# Side-chain replacements in a minibinder against a Stappia MarR regulator

A helical glutamate, surrounded by two arginines, an isoleucine and a phenylalanine from the starting binder, is the most distinctive residue of this site. It belongs to a MarR family transcriptional regulator from Stappia, here the target of a 73-residue minibinder.

Target sequence: MASNLLCSCHRIHRAGRLVTRLYERAIADSGSSLTPQQFAVLAALAEVEAMTASELTEVVGADRSTLTRALERLDASGLVAGVPGSDRRERRFSVTAAGRSEFEVAVAGWRRAEGAMRRAMGPEKVAQLWDLLEEAEVATTTYMQKKTR

Starting binder sequence: SEDDEEIDRFFKTVRELYKELRASESKEEREEIVRQMKKVLREVTKKFPDSSEVRFRKFIFLVLIKIVILEKQ

Here is the predicted structure of the unmutated complex.
């Protein structure tokens, strides 16, 4: 086995896949068909009225082609729409009324999954996990920026 | 719930500041607006330290701030 090959990258990736499955199931059990990535897109659009695909890529943390496909599926399902008059090359997207309704259903599932995590680990450990993940993101970004200067 | 409504009021304030940030025309104005946004985000986090919703919504705005600052450089 690769226990001697385990590193931060592997542990984060493995934990991420397992946690994602939990949230996928909880969202589906609430009656929403949103994937966690589609959920993140709608969550960002619920906070501000319109965003470009480039902006959503930064918020969601997905590569551009993956995000574009998610937006195309959400658009085809009537959950997001292009903002009228937006630049063709940099379309802005907003959530539709149907998208907001779907998001609210999915939020209930997300809250149940988050509640399960908090009961299993305790709220203090969950908060620590968020803090440590944020610190890892900042440190990695800072290191990569220094290397490319 | 009352907590949910209070959380939403905090984020309404952050959203209004974000609109001002996007409309800002000077670096000095942007720095002040960002300082105000971060102050409100700290306050809501301190008041609801165990809220995953607060942490998630705070994360969204921190990324959005970074995007606007980079775009306006």
């Amino acid at each position: 086995m690769a226990s001697n090959l385990l590193c931060s990258c592997h542990r984060i990736h493995r934990a991420g896949r397992l946690v994602t499955r939990l949230y996928e199931r909880a969202i589906a059990d609430s009656g929403s068909s949103l994937t966690p990535q589609q959920f993140a897109v709608l969550a960002a659009l619920a906070e501000v009225e319109a965003m470009t695909a480039s902006e959503l890529t930064e918020v969601v943390g997905a590569d551009r082609s993956t995000l574009t496909r998610a937006l195309e599926r959400l658009d085809a399902s009537g959950l997001v729409a292009g903002v009228p008059g937006s630049d063709r090359r940099e379309r802005r997207f907003s959530v539709t009324a149907a998208g907001r309704s779907e998001f609210e259903v999915a939020v209930a599932g997300w809250r149940r999954a988050e509640g399960a995590m908090r009961r299993a680990m305790g709220p203090e450990k969950v908060a620590q996990l968020w803090d440590l993940l944020e610190e890892a993101e900042v440190a990695t970004t800072t290191y990569m920026q220094k290397k490319t200067r | 719930s009352e907590d949910d409504e209070e959380i939403d009021r905090f984020f309404k304030t952050v959203r209004e500041l974000y609109k001002e940030l996007r409309a800002s025309e000077s670096k000095e104005e942007r720095e002040e607006i960002v300082r105000q946004m971060k102050k409100v985000l700290r306050e809501v986090t301190k008041k609801f330290p165990d809220s995953s919703e607060v942490r998630f919504r705070k994360f969204i705005f921190l990324v959005l701030i970074k995007i606007v600052i980079l775009e306006k450089q």

The glutamate is target E47, and the binder meets it and the surrounding surface mainly through helix 3, with help from helix 1. All structures and outcomes here are computed predictions, unsupported by any measurement of affinity. Each step makes one or more replacements in the template, the best design so far, and is judged against it.

## Step 1: Y18V

Y18V, in binder helix 1, is inferior by the score. The tyrosine rests against V48 in a target loop, whereas valine makes no lasting contact. The shorter side chain probably cannot span the gap, and the template keeps Y18.

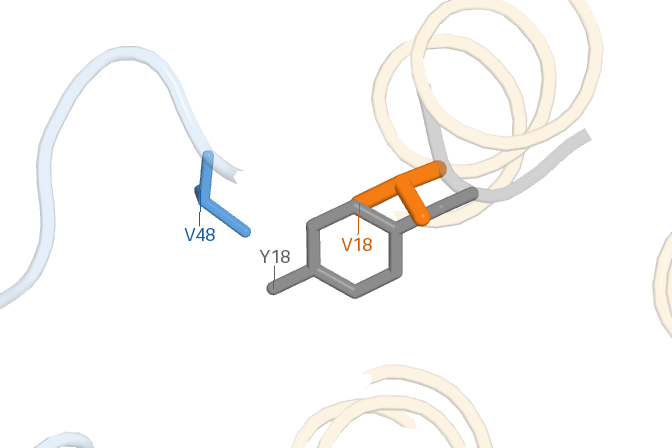
Y18V beside target V48, with the old side chain in gray, the new one in orange and the target residue in blue. Each close-up shows one of several predicted models, with close polar atoms joined by dashes; the text follows the consensus of the predictions, so the two can differ.

## Step 2: S52T

The helix 3 replacement S52T leaves the score about level. Serine lies against target W110 and E114 and hydrogen-bonds to the latter; threonine preserves that bond but packs against target W130. Contacts also appear elsewhere, including a salt bridge from binder D4 to target R111, yet they bring no net advantage, so S52 stays.

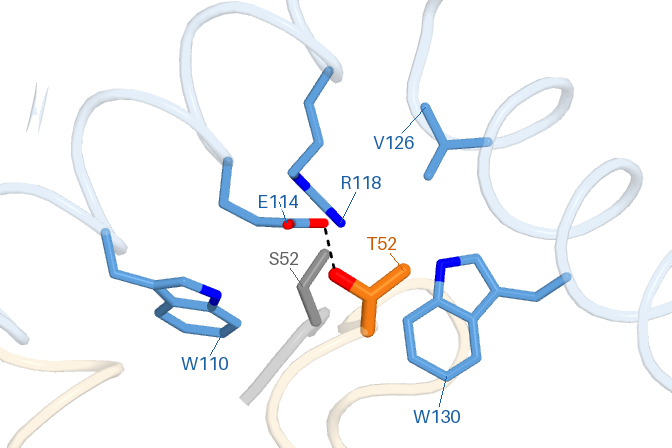
S52T with target W110, E114, R118, V126 and W130.

## Step 3: R57H

With R57H in helix 3, the design is inferior by the score. Arginine lies along target E47 and forms a salt bridge with it, while the variant cannot be placed reliably on the target. Histidine is shorter and mostly uncharged at neutral pH, so loss of the ion pair is a plausible cause. R57 is retained.

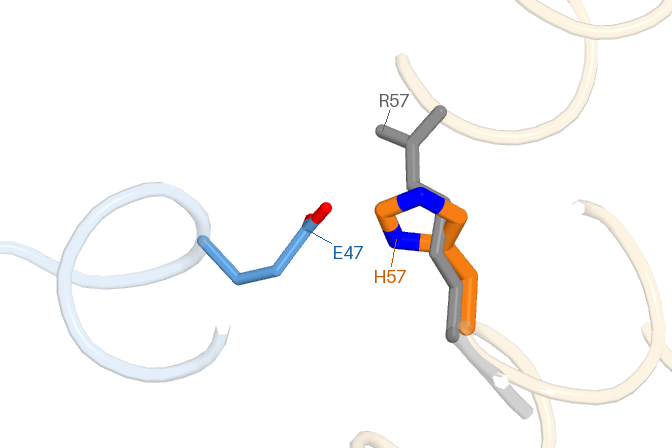
R57H beside target E47.

## Step 4: D50M, R57H and I60L

Combining D50M in a binder loop with R57H and I60L in helix 3 is inferior by the score. In the template, D50 touches target P123 and makes a backbone hydrogen bond with target R118, R57 pairs with target E47, and I60 covers target A43, E47 and V59. The variant has no dependable binding geometry and is set aside. Since R57H alone has the same effect, little can be inferred about the other two replacements.

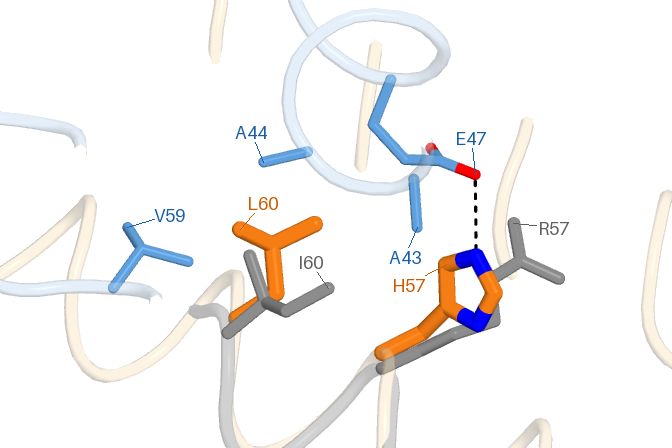
I60L and R57H with target A43, A44, E47 and V59.

## Step 5: F56M

F56M, in helix 3, is superior by the score. Phenylalanine sits against target A43 and W130; methionine instead meets target W110, and binder F59 takes up contact with W130. A flexible nonpolar chain may fit among these aromatic residues more easily than a rigid ring, leaving room for its neighbour. M56 enters the template.

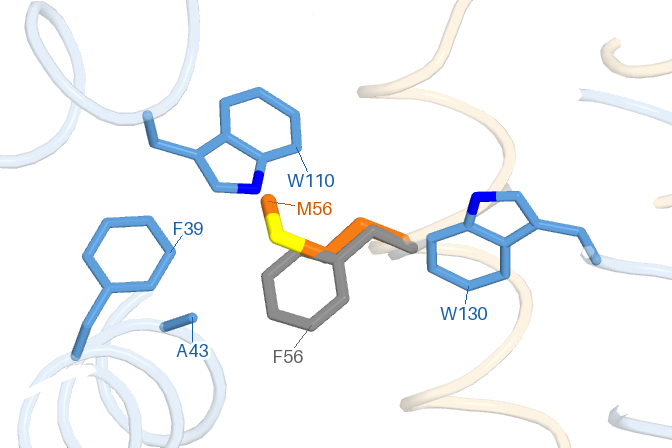
F56M with target F39, A43, W110 and W130.

## Step 6: K66A

By the score, K66A in helix 3 is inferior to the template. Neither lysine nor alanine holds a steady contact with the target, so the contacts do not explain the result. Removing a positive charge could matter opposite a partly acidic surface, but that is conjecture. K66 remains.

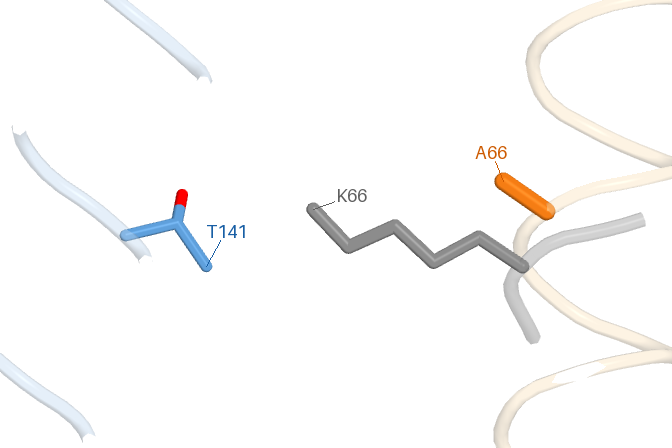
K66A with target T141.

## Step 7: F61Y

The design carrying F61Y in helix 3 is roughly equivalent by the score. Tyrosine preserves the ring's packing against target E47 and adds hydrogen bonds to that residue, including one to its backbone. Meanwhile, binder R15 loses its salt bridge to the same glutamate. The gain and loss may cancel, and the template keeps F61.

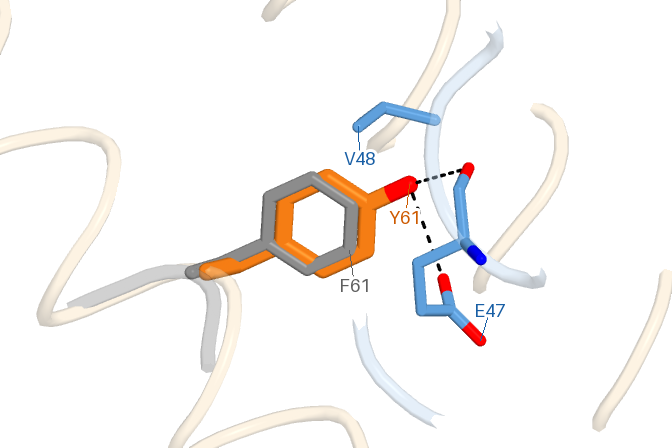
F61Y beside target E47 and V48.

## Step 8: R22W

R22W, in helix 1, proves inferior by the score. The template arginine lies near the like charge of target R92, while tryptophan only grazes target E55. Relieving that repulsion might be expected to help, but the large ring finds little to cover. It also cannot form the salt bridge to E55 that R22 makes in the starting design, which may contribute. The arginine stays.

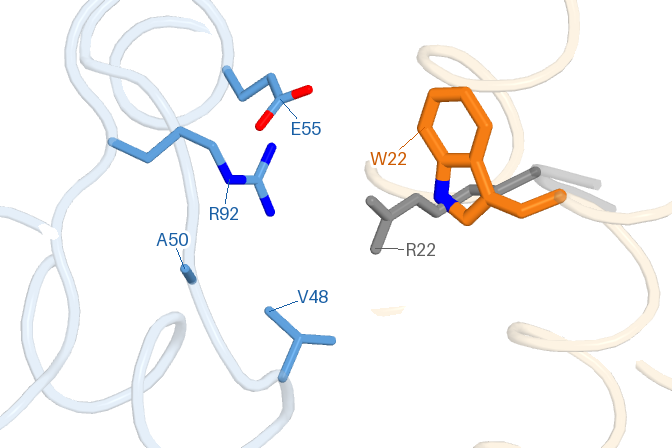
R22W with target V48, A50, E55 and R92.

## Step 9: M56G

The helix 3 replacement M56G is inferior by the score. Methionine's packing against target W110 gives way to a marginal contact with W130. Two binder neighbours also lose contacts, F59 with target W130 and I60 with target A43. Glycine probably leaves a cavity and may loosen the helix through its backbone flexibility, so M56 is kept.

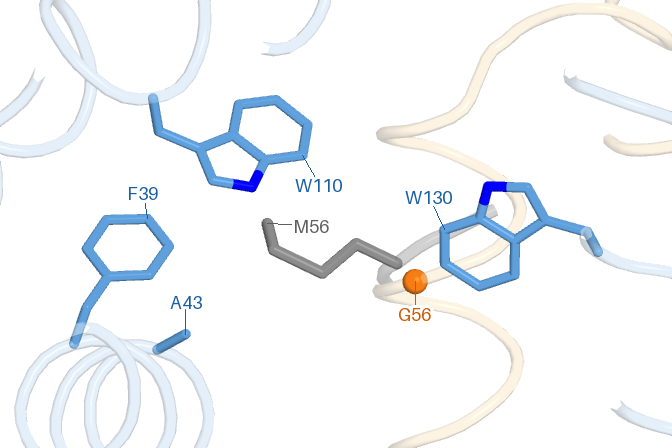
M56G with target F39, A43, W110 and W130.

## Step 10: E53M

With E53M in helix 3, the design is superior by the score. Glutamate lies against target W110 and forms a salt bridge with R111, whereas methionine only brushes target V107, W110 and R111. Binder D4, however, now pairs with R111. The benefit may come from placing a nonpolar chain beside valine and tryptophan while another acid satisfies the arginine. M53 is carried forward.

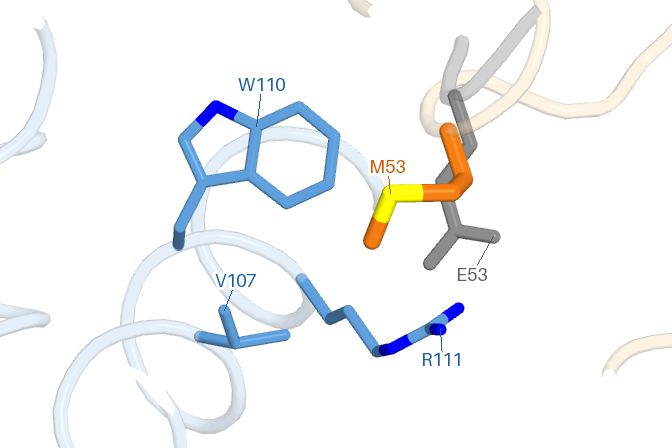
E53M with target V107, W110 and R111.

## Step 11: F11Y

F11Y, in helix 1, gives a design inferior by the score. Neither ring engages the target consistently. Elsewhere, binder D50 gains a backbone hydrogen bond with target R118 and binder M53 settles against target W110, but binder F59 leaves target W130. The effect seems indirect, perhaps because the added hydroxyl disturbs the binder's own packing. F11 is retained.

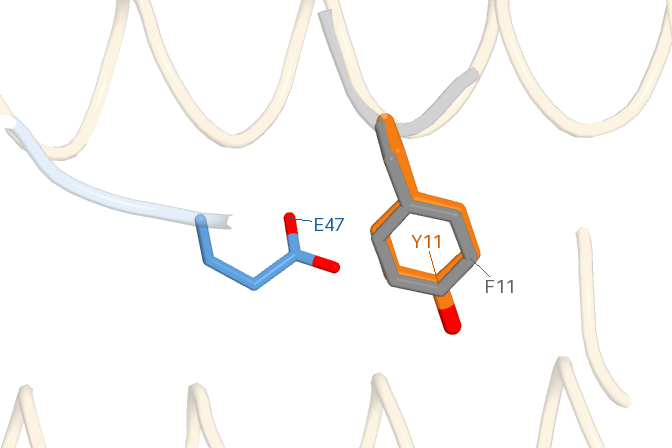
F11Y with target E47.

## Step 12: I60Y

By the score, I60Y in helix 3 is far inferior. Isoleucine fits against target A43, A44 and E47; tyrosine keeps both alanines, exchanges E47 for V59 and hydrogen-bonds to the backbone of target A40. Binder D50, M53 and L64 gain contacts, while F59 loses target W130.

These contacts alone do not account for so large a decline. Alanines leave a shallow surface close to the target's backbone, where a bulky ring with a polar tip may be costly to accommodate. The template keeps I60.

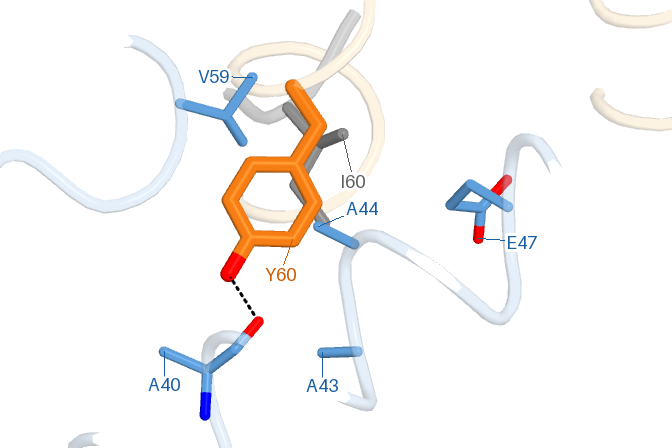
I60Y with target A40, A43, A44, E47 and V59.

## Step 13: E2K, R15A and L70R

Together, E2K and R15A in helix 1 and L70R in helix 3 are superior by the score. Position 2 has no stable target contact before or after. A15 gives up the arginine's salt bridge and only skims target E47, whereas R70 forms a salt bridge with target E58 where leucine had no partner. Packing also develops between binder M53, R55 and F61 and target W110, A127 and V48, respectively.

The new ion pair is an attractive explanation, but no variant separates the three replacements. All three pass into the template.

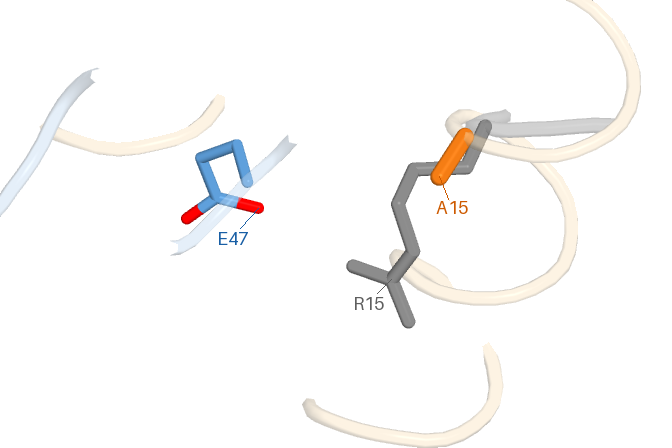
R15A beside target E47.

## Step 14: F61R

F61R, in helix 3, is far inferior by the score. Phenylalanine covers target E47 and V48, and with arginine the model no longer settles on a trustworthy complex. Although a positive charge might seem suited to E47, this position appears to need a flat ring, consistent with its tolerance of tyrosine. F61 remains.

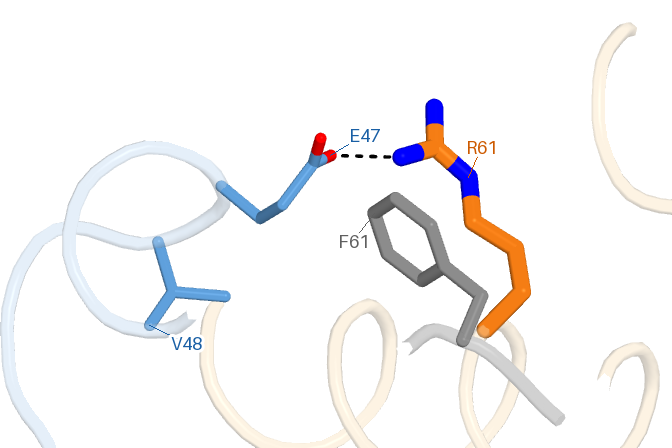
F61R beside target E47 and V48.

## Step 15: S52A

The score is essentially unchanged by S52A in helix 3. Alanine maintains the packing against target W110 and E114 but cannot hydrogen-bond to E114 as serine does. Taken with the threonine variant, this suggests that a small side chain suffices and the bond adds little. The template keeps S52.

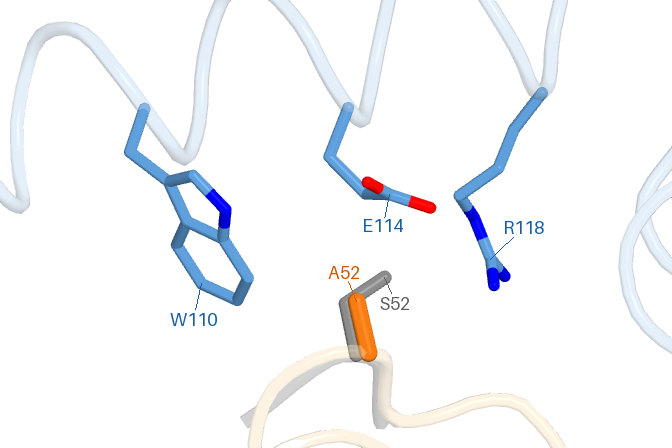
S52A with target W110, E114 and R118.

## Step 16: F59V, I60Y and F61V

The adjacent helix 3 replacements F59V, I60Y and F61V are jointly far inferior by the score. Binder position 59 loses its light contact with target V59 and W130. Y60 meets the same target residues as isoleucine, namely A43, A44, E47 and V59, while V61 loses target V48 and scarcely reaches E47. I60Y was very costly alone in an earlier template and may explain much of the decline, although removing two rings could add to it. None is adopted.

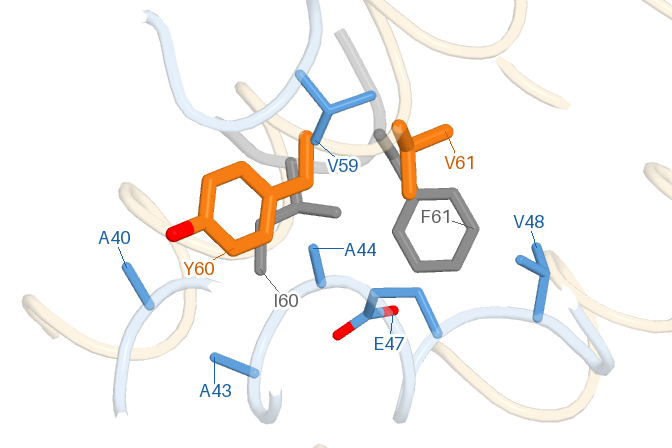
I60Y and F61V with target A40, A43, A44, E47, V48 and V59.

## The design with E2K, R15A, E53M, F56M and L70R

The best design overall is the template from step 13. It is far superior to the start by the score, and its interface is predicted with confidence.

Final binder sequence: SKDDEEIDRFFKTVAELYKELRASESKEEREEIVRQMKKVLREVTKKFPDSSMVRMRKFIFLVLIKIVIREKQ

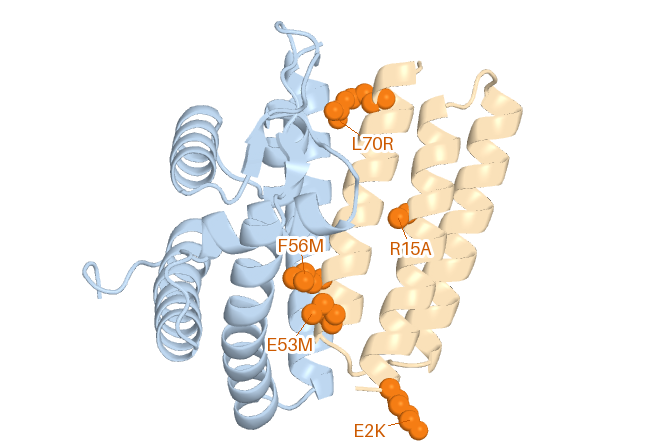
The whole final complex, with the target in pale blue, the binder in pale orange and the side chains that differ from the start as orange spheres.

## What the predictions favor against this target

The predictions favor a helix with a closely fitted nonpolar centre. Binder position 60 suits isoleucine against target A43, A44, E47 and V59, and position 61 suits an aromatic ring over target E47 and V48. Near target W110, methionine is preferred to phenylalanine or glycine at binder position 56, and to glutamate at 53. From helix 1, Y18 supplies the reach to target V48, while position 52 in helix 3 accepts serine, threonine or alanine.

Around this centre, the favored design pairs opposite charges: binder R57 with target E47, R70 with E58, R22 with E55, R55 with D131 and D4 with R111. Of these binder residues, only R57 and R22 are tested singly, and both are preferred to their replacements.

Predicted binding suffers with tyrosine at binder position 60, arginine at 61, histidine at 57, glycine at 56, tryptophan at 22 or valine at 18. The predictions also favor keeping F11 and K66, although neither holds a steady target contact, and they reward a fitting shape more consistently than an added hydrogen bond.